The target is the lactose-specific EIIA component of the PTS system from Vagococcus.

Target sequence: MDQQMQAFQIIAKAGDAFSKQMEAISLAGDNQFEKAEELLESAKEDLNAAHQVQTDILTAEAQGTPMETTPIIVHAQDHLTKAMMGDFFVREQIKLYKRIEKLENK

Starting antibody, heavy chain (HC) and light chain (LC) variable domains, each numbered sequentially from its first residue: VH: QVQLQQSGAELVRPGTSVKVSCKASGYTFTLYRMEWIKQRPGQGLEWIGVIITEDDLMNYNEKFRVKATLTADKSSSTAYMQLSSLTSDDSAVYFCARSSLYYWGQGTLVTVSA VL: DIVMTQAAPSVPVTPGESVSISCRSSKSLQQKNSKAQLFWFLQRPGQSPQVLIYRADTKASGVPDRFSGSGSGTAFTLRISRVEAEDVGVYYCMQDLEVPITFGSGTRLEIK

A model of the two together, with the target as the first chain:
Amino acid sequence: MDQQMQAFQIIAKAGDAFSKQMEAISLAGDNQFEKAEELLESAKEDLNAAHQVQTDILTAEAQGTPMETTPIIVHAQDHLTKAMMGDFFVREQIKLYKRIEKLENK
Amino acid sequence: QVQLQQSGAELVRPGTSVKVSCKASGYTFTLYRMEWIKQRPGQGLEWIGVIITEDDLMNYNEKFRVKATLTADKSSSTAYMQLSSLTSDDSAVYFCARSSLYYWGQGTLVTVSA
Amino acid sequence: DIVMTQAAPSVPVTPGESVSISCRSSKSLQQKNSKAQLFWFLQRPGQSPQVLIYRADTKASGVPDRFSGSGSGTAFTLRISRVEAEDVGVYYCMQDLEVPITFGSGTRLEIK
């Protein structure tokens, strides 16, 4: 199992999630909430895929295949964490945009 | 208004190099990686590789590791692919595509002819 | 490398009819807790590829409801109900479970 390739997969899939999260904020700022939420659901699937790669690494380590901690592996964890926090913060920001829309329509 | 504008067609001689550009607009360049895809005339699609524009990290299809070099210029929001030691097998249309592959460049025809 | 196989190089169809396009992979594209990493594209003549389906069954933005994807593991199907003239082109499946990303050889949809 090529750990460098796994790190690239985490970076790619977490990056897909994060970019969709940023696009969802933009859509929500334009009151396109249904599209924003659809995009967040797609981002969640990317995040699940990235998590699965990480889980595979951790499972292999628990079964006696040691992980070499390299800069690219550490960097991949940064991307994964960013997307995990992004999911939370974007969902909260969408709630704020929905409240703003209600106030604008009074 | 996301747009990927690729450089124009190239007619080049065997043994030379060519550099294809892909200028991105309408989005934050560093939030998305850039994929490169080859299509020979009348044939299917081959993935060349990817550049993670935020990090300048590249991952190549092994078939193209020696042939292709991917770079990105954040200041101009432009990705590049250089093809070296050109042969007739390199004659193809080359696409750039932004991650999630929803947005594609228009393609750059490279023709290698003696 | 994961080999993607589209057994039919072309499929003729009469406008208004439904058609199915098949794709098989040499390895399961299913992740344990995630959807299959299988994607469908349409390339119309003279155009860039256009994504139709993400992760086996999720339509991309702006794709008509007559397109749907299904399948899991190693076998996948793109269904086009009530085919229209604008659906002419070559349909590719693709996987991004593993690098290198690989495409099927394509299935050309032809209107009779």
């Amino acid at each position: 199992m090529d750990q460098q390739m796994q790190a690239f997969q985490i970076i790619a899939k977490a990056g897909d999630a994060f970019s969709k999260q940023m696009e969802a904020i933009s859509l929500a700022g334009d009151n396109q909430f249904e599209k924003a939420e659809e995009l967040l659901e797609s981002a969640k699937e990317d995040l699940n895929a990235a998590h699965q790669v990480q889980t595979d690494i951790l499972t292999a380590e628990a079964q006696g295949t040691p992980m070499e901690t390299t800069p690219i592996i550490v960097h991949a964890q940064d991307h994964l964490t960013k997307a995990m926090m992004g999911d939370f913060f974007v969902r909260e920001q969408i709630k704020l945009y929905k409240r703003i829309e209600k106030l604008e329509n009074k | 208004q996301v747009q990927l504008q690729q450089s124009g067609a190239e007619l080049v001689r065997p043994g030379t190099s060519v550099k294809v550009s892909c200028k991105a607009s309408g989005y934050t360049f560093t939030l998305y990686r850039m994929e490169w895809i080859k299509q020979r005339p009348g044939q299917g699609l081959e993935w060349i590789g990817v550049i993670i524009t935020e990090d300048d990290l590249m991952n190549y299809n092994e078939k193209f590791r020696v042939k292709a070099t991917l770079t990105a210029d954040k200041s101009s929001s432009t990705a590049y692919m250089q093809l070296s030691s050109l042969t007739s097998d390199d004659s193809a249309v080359y696409f750039c595509a932004r991650s999630s592959l929803y947005y594609w460049g228009q393609g750059t025809l490279v023709t290698v002819s003696a | 490398d994961i080999v993607m196989t589209q057994a039919a190089p072309s499929v003729p169809v009469t406008p208004g009819e439904s058609v199915s396009i098949s794709c098989r992979s040499s390895k399961s594209l299913q992740q344990k807790n995630s959807k299959a990493q299988l994607f469908w594209f349409l390339q119309r003549p003279g155009q860039s590829p256009q994504v139709l389906i993400y992760r086996a069954d999720t339509k991309a933005s702006g794709v008509p409801d007559r397109f749907s994807g299904s399948g899991s593991g190693t076998a996948f199907t793109l269904r086009i109900s009530r085919v229209e003239a604008e659906d002419v082109g070559v349909y590719y499946c693709m996987q991004d479970l593993e690098v290198p990303i690989t495409f099927g050889s394509g299935t050309r949809l032809e209107i009779k």

Everything below, structures and outcomes alike, comes from computational prediction; no binding was measured in an assay.

The first variant carried two HC mutations, R33V in CDR-H1 and D55L in CDR-H2. It came out far behind the starting design in the prediction, so neither was kept. Arg33 had formed a salt bridge with the target's Asp16 and a hydrogen bond to the backbone of its Ala12, while Asp55 had hydrogen-bonded to the target's His75 and His79. The variant gave no reliable modelled pose, so its contacts can't be compared. Both new side chains are nonpolar and can't replace those polar interactions, which may be the reason, but the two effects can't be separated.

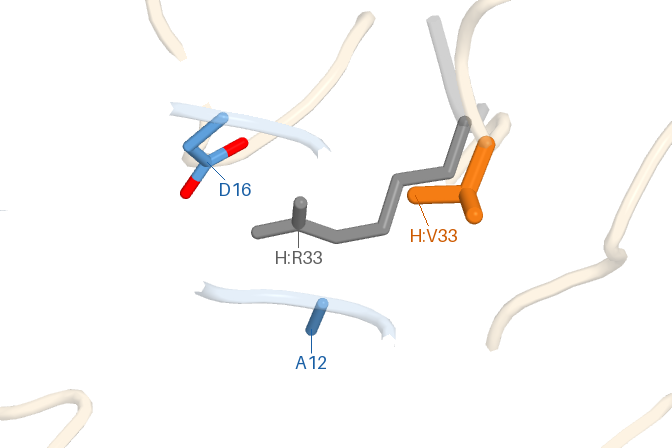
HC R33V beside the target's Ala12 and Asp16, with the variant laid onto the earlier design's pose; the old side chain is gray, the new one orange and the target's residues blue. Here and below, any dashes link polar atoms that lie close in one sampled model; the text follows the consensus of the predictions, so the two can differ.

Next came a single LC mutation in CDR-L1, Q37R. It was predicted to be beneficial and became part of the best design so far. Gln37 had hydrogen-bonded to the target's Lys13. Arg37 instead formed a salt bridge with the target's Asp46, despite sitting near the like-charged Lys13. The new charge pairing probably outweighed that repulsion. LC Arg55 gave up its own salt bridge with Asp46, while HC Arg98 gained one with the target's Glu23.

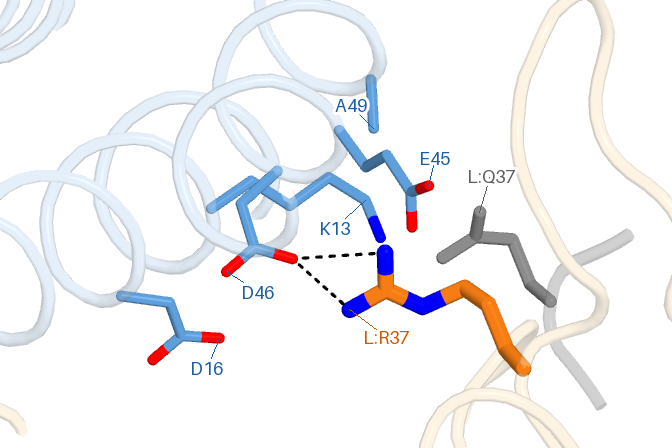
LC Q37R with the target's Lys13, Asp16, Glu45, Asp46 and Ala49.

Another variant paired two LC mutations, S34D in CDR-L1 and E98L in CDR-L3. Together they were computed to be favorable, and both were carried forward. Ser34 had only packed against the target's Glu45. Asp34 stayed there, a like charge nearby, but added a hydrogen bond to the target's Asn48. Glu98 had no steady contact, whereas Leu98 packed against the target's Met1 and Gln9. Either change could plausibly help, and this variant doesn't say which did.

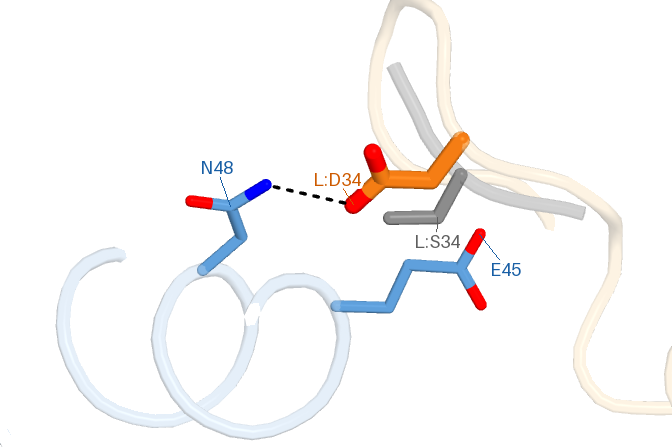
LC S34D with the target's Glu45 and Asn48.

HC S99G, in CDR-H3, was then combined with LC L98E, which put back the starting residue at that position. The pair came out behind in the prediction, and the best design so far stood. HC residue 99 was only marginally near the target's Asp16 before and after. At LC 98, the packing on Met1 and Gln9 shrank to a marginal approach. Losing a nonpolar contact may explain the drop, though S99G can't be ruled out.

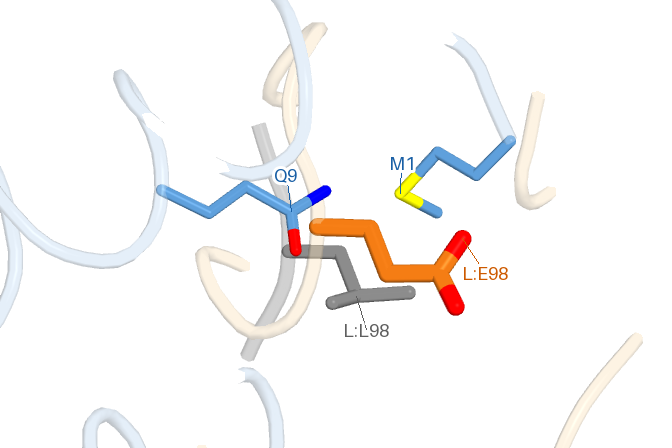
LC L98E near the target's Met1 and Gln9.

LC D96L, in CDR-L3, was tried alone. It was predicted to be deleterious and was dropped. The listed contact didn't change: the backbone of residue 96 hydrogen-bonded to the target's Lys13 in both versions. The contacts therefore don't explain the result. One possibility is that the lost negative charge had suited the nearby lysine.

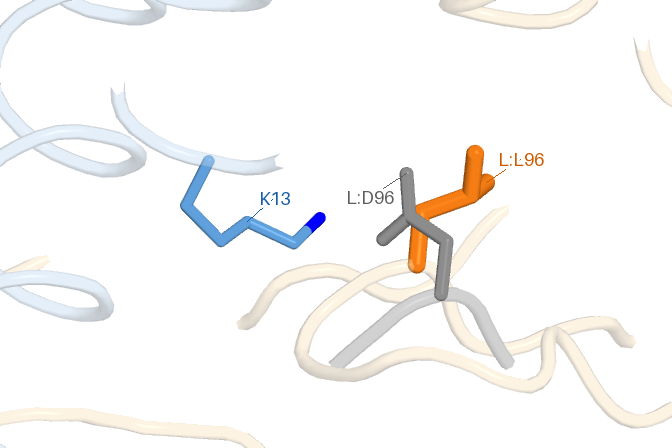
LC D96L with the target's Lys13.

Two CDR-H1 mutations followed in the heavy chain, L31R and R33N. The variant was computed to be strongly unfavorable, and both were left out. Leu31 had packed against the target's Phe18 and Met22; Arg31 kept only a backbone hydrogen bond to Ser19. Asn33 lost the salt bridge with Asp16 and the hydrogen bond to Ala12's backbone. HC Val50 and Ile52 also lost their packing on the target's Phe8. A charge replacing a nonpolar side chain, and a neutral one replacing a charge, both look costly here, in unknown proportion.

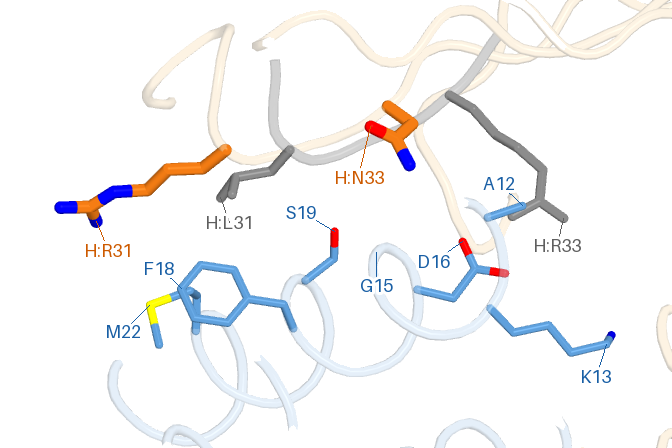
HC L31R and R33N with the target's Ala12, Lys13, Gly15, Asp16, Phe18, Ser19 and Met22.

LC R55G, in CDR-L2, removed a side chain altogether. On its own it was predicted to be highly damaging, so Arg55 stayed. The arginine had made salt bridges with the target's Glu41 and Glu45; the glycine had no steady contact with the target. Losing a positive charge beside two acidic residues is the likely reason.

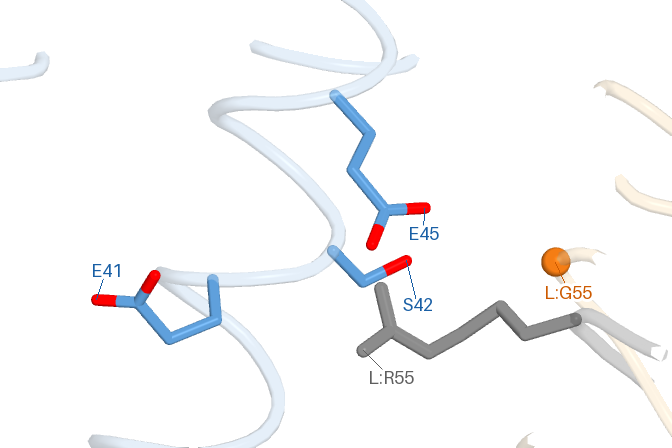
LC R55G with the target's Glu41, Ser42 and Glu45.

HC N59I, in CDR-H2, was paired with LC L98T, in CDR-L3. This variant fell behind the best design so far, and neither mutation was retained. Asn59 had packed against the target's Met5 and Phe8; Ile59 kept only Phe8. Thr98 came only marginally near Gln9, where Leu98 had packed on both Met1 and Gln9. The smaller, more polar threonine may have cost nonpolar contact, but the shares can't be assigned.

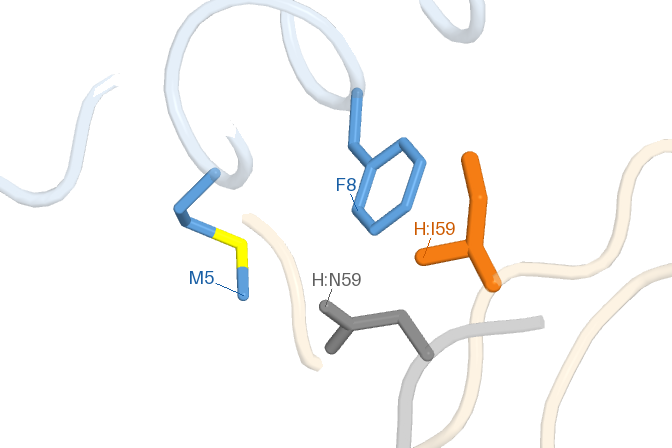
HC N59I with the target's Met5 and Phe8.

LC K35R, in CDR-L1, swapped one positively charged side chain for another. It came out ahead in the prediction and was carried forward. Lys35 had only marginally approached the target's Glu45. Arg35 formed salt bridges with Glu38, Glu41 and Glu45, and its backbone hydrogen-bonded to Glu45. The larger arginine probably makes better use of this acidic patch.

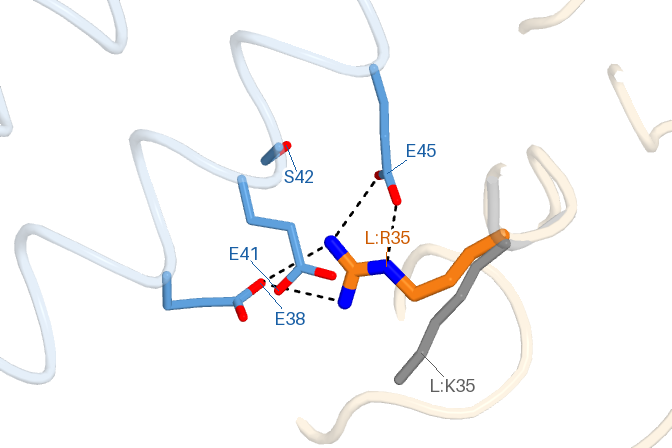
LC K35R with the target's Glu38, Glu41, Ser42 and Glu45.

HC N59E was then tested alone. It was predicted to be neutral, so the best design so far kept Asn59. Glu59 packed on the target's Met5 as well as Phe8, where Asn59 had packed on Phe8 only. That extra contact brought no visible gain, and the contacts don't show why.

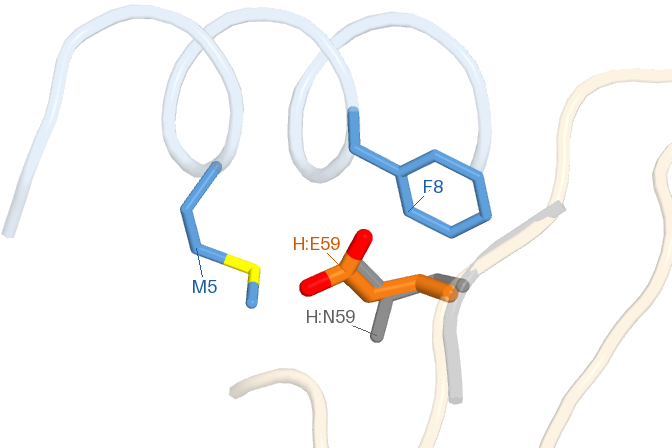
HC N59E with the target's Met5 and Phe8.

HC D55E, in CDR-H2, kept the charge but lengthened the side chain. It was computed to be unfavorable and was not kept. Glu55 retained the hydrogen bonds to His75 and His79 and the packing on His75. Elsewhere, HC Arg98 lost its salt bridge with the target's Glu23, and HC Tyr32 its packing there. The longer side chain may fit less well, though its own contacts don't show it.

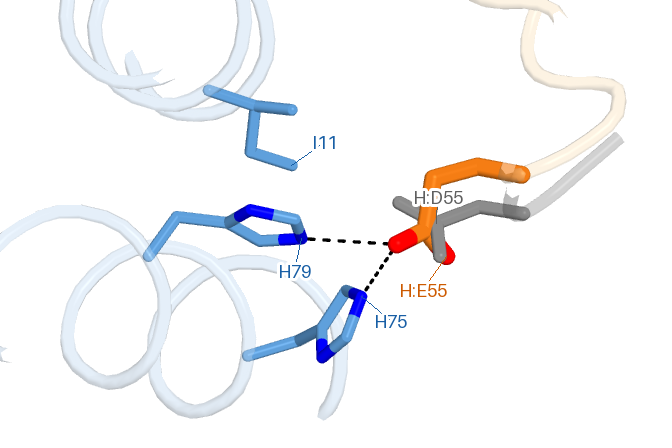
HC D55E with the target's Ile11, His75 and His79.

HC L57E, also in CDR-H2, was predicted to be disadvantageous, and Leu57 remained. Both side chains were only marginally close to the target, near Phe8 and His75, with Ile11 also near the leucine and Ile72 near the glutamate. Placing a charge beside nonpolar residues may be the problem. LC Arg35 also lost its salt bridge with Glu41.

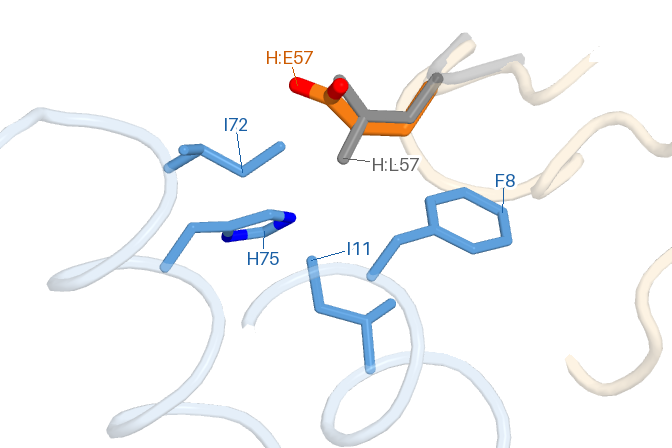
HC L57E with the target's Phe8, Ile11, Ile72 and His75.

HC Y32H, in CDR-H1, was joined by LC L98Y, in CDR-L3. The variant landed far behind in the prediction, and both were rejected. Tyr32 had packed on the target's Ser19 and Glu23 and hydrogen-bonded to Glu23; His32 only marginally approached Ser19. Tyr98, like Leu98 before it, had only a marginal contact, now with Gln9 alone. The lost hydrogen bond may matter, but so may the change at LC 98.

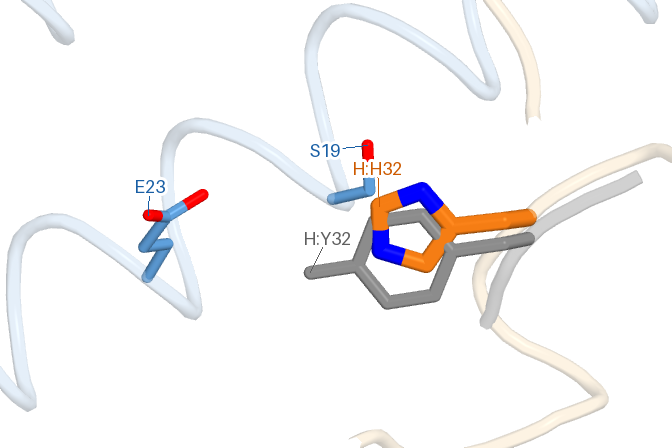
HC Y32H with the target's Ser19 and Glu23.

Two neighboring CDR-L1 positions changed together in LC D34Y and R35Y. The pair was predicted to be severely deleterious, and Asp34 and Arg35 stayed. Tyr34 packed on the target's Lys44, Glu45 and Asn48 but lost the hydrogen bond to Asn48. Tyr35 lost all three salt bridges and was only marginally near Glu45. Tyrosine can't offer the positive charge these glutamates had paired with, a likely part of the cost.

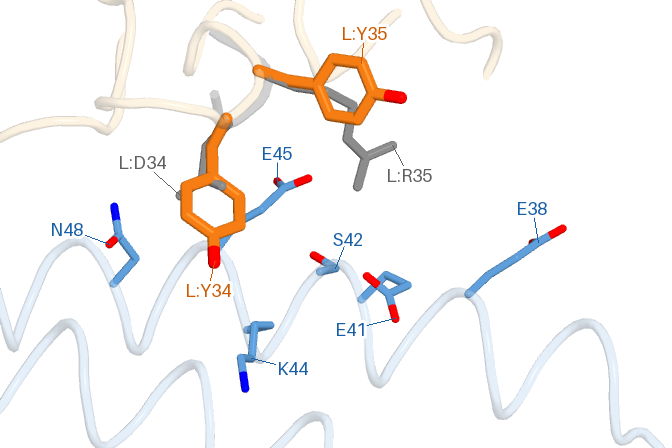
LC D34Y and R35Y with the target's Glu38, Glu41, Ser42, Lys44, Glu45 and Asn48.

HC R98Y, in CDR-H3, trailed the best design so far in the prediction and was discarded. Arg98 had formed a salt bridge with the target's Glu23, while Tyr98 made no steady contact. An uncharged side chain can't replace that ionic pairing, which plausibly accounts for the result.

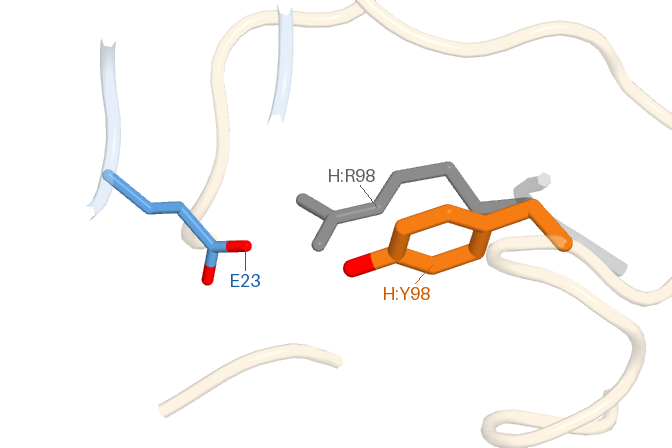
HC R98Y with the target's Glu23.

HC N59E returned, this time with LC P100Q in CDR-L3. The combination was computed to be favorable, and both mutations entered the best design so far. Glu59 again packed on Met5 and Phe8. Pro100 had no steady contact, and Gln100 only a marginal one with Met5. Since N59E alone had been neutral, the gain depends on P100Q or on the two together; these contacts don't settle which.

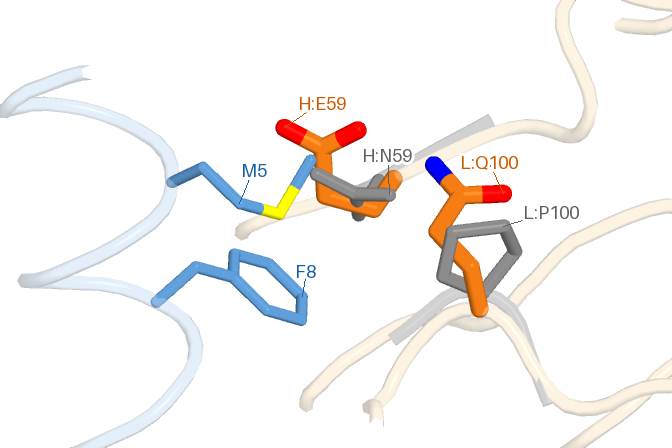
HC N59E and LC P100Q with the target's Met5 and Phe8.

HC S99N, in CDR-H3, was predicted to make no real difference, so Ser99 was kept. Ser99 had only marginally approached the target's Asp16, while Asn99 hydrogen-bonded to it. An added hydrogen bond is not always an added advantage, perhaps because polar groups at a surface also give up contact with water.

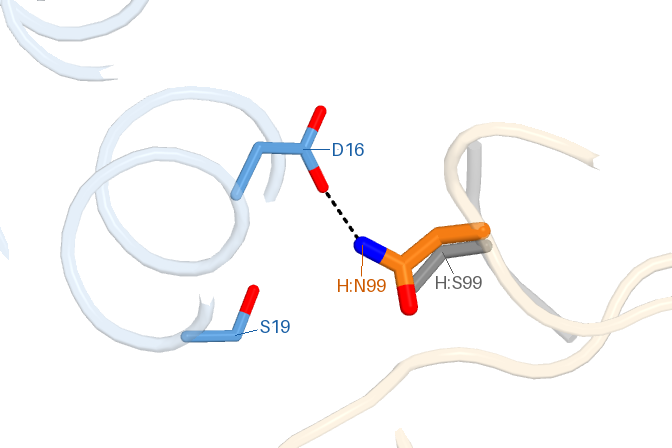
HC S99N with the target's Asp16 and Ser19.

The overall best design therefore carries HC N59E and LC S34D, K35R, Q37R, E98L and P100Q, and is predicted to be far better than the starting antibody: VH: QVQLQQSGAELVRPGTSVKVSCKASGYTFTLYRMEWIKQRPGQGLEWIGVIITEDDLMEYNEKFRVKATLTADKSSSTAYMQLSSLTSDDSAVYFCARSSLYYWGQGTLVTVSA VL: DIVMTQAAPSVPVTPGESVSISCRSSKSLQQKNDRARLFWFLQRPGQSPQVLIYRADTKASGVPDRFSGSGSGTAFTLRISRVEAEDVGVYYCMQDLLVQITFGSGTRLEIK

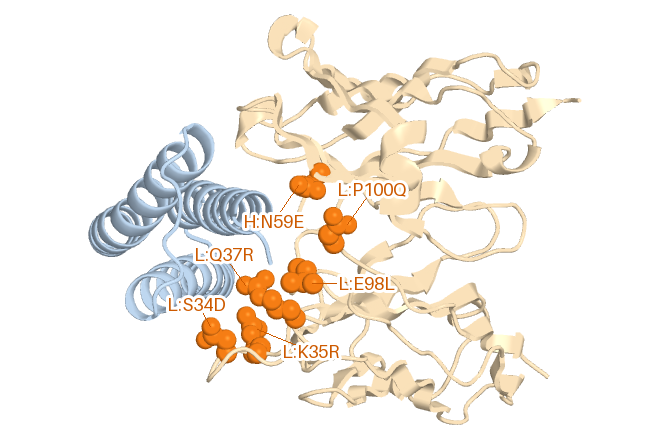
The whole final complex, with the target pale blue, the binder pale orange and the side chains that differ from the start shown as orange spheres.

What this target wants, as far as the predictions favor anything, is positive charge from the light chain against its acidic patch. Arginine is favored at LC 35, 37 and 55, facing Glu38, Glu41, Glu45 and Asp46. Lysine did less well than arginine at LC 35, and glycine at LC 55 was very costly. In the heavy chain, Arg98 suits Glu23, and Arg33 probably suits Asp16, though its replacements were only tested alongside other mutations.

Aspartate is favored at HC 55, beside His75 and His79, where even glutamate did worse. It is also favored over leucine at LC 96, near Lys13, for reasons the contacts leave open. Asp34 in the light chain looks useful next to Asn48, but was never isolated.

Near the target's nonpolar residues, leucine is favored over glutamate at HC 57. Leucine at HC 31 and LC 98 and tyrosine at HC 32 also look worth keeping, with less certainty, because every test there involved a second mutation. HC 59 tolerates asparagine or glutamate, and HC 99 serine or asparagine. Glutamine at LC 100 has support only alongside Glu59.

The predictions advise against removing arginines that face acidic residues, placing charge at HC 57, and assuming that a new contact alone will improve the design.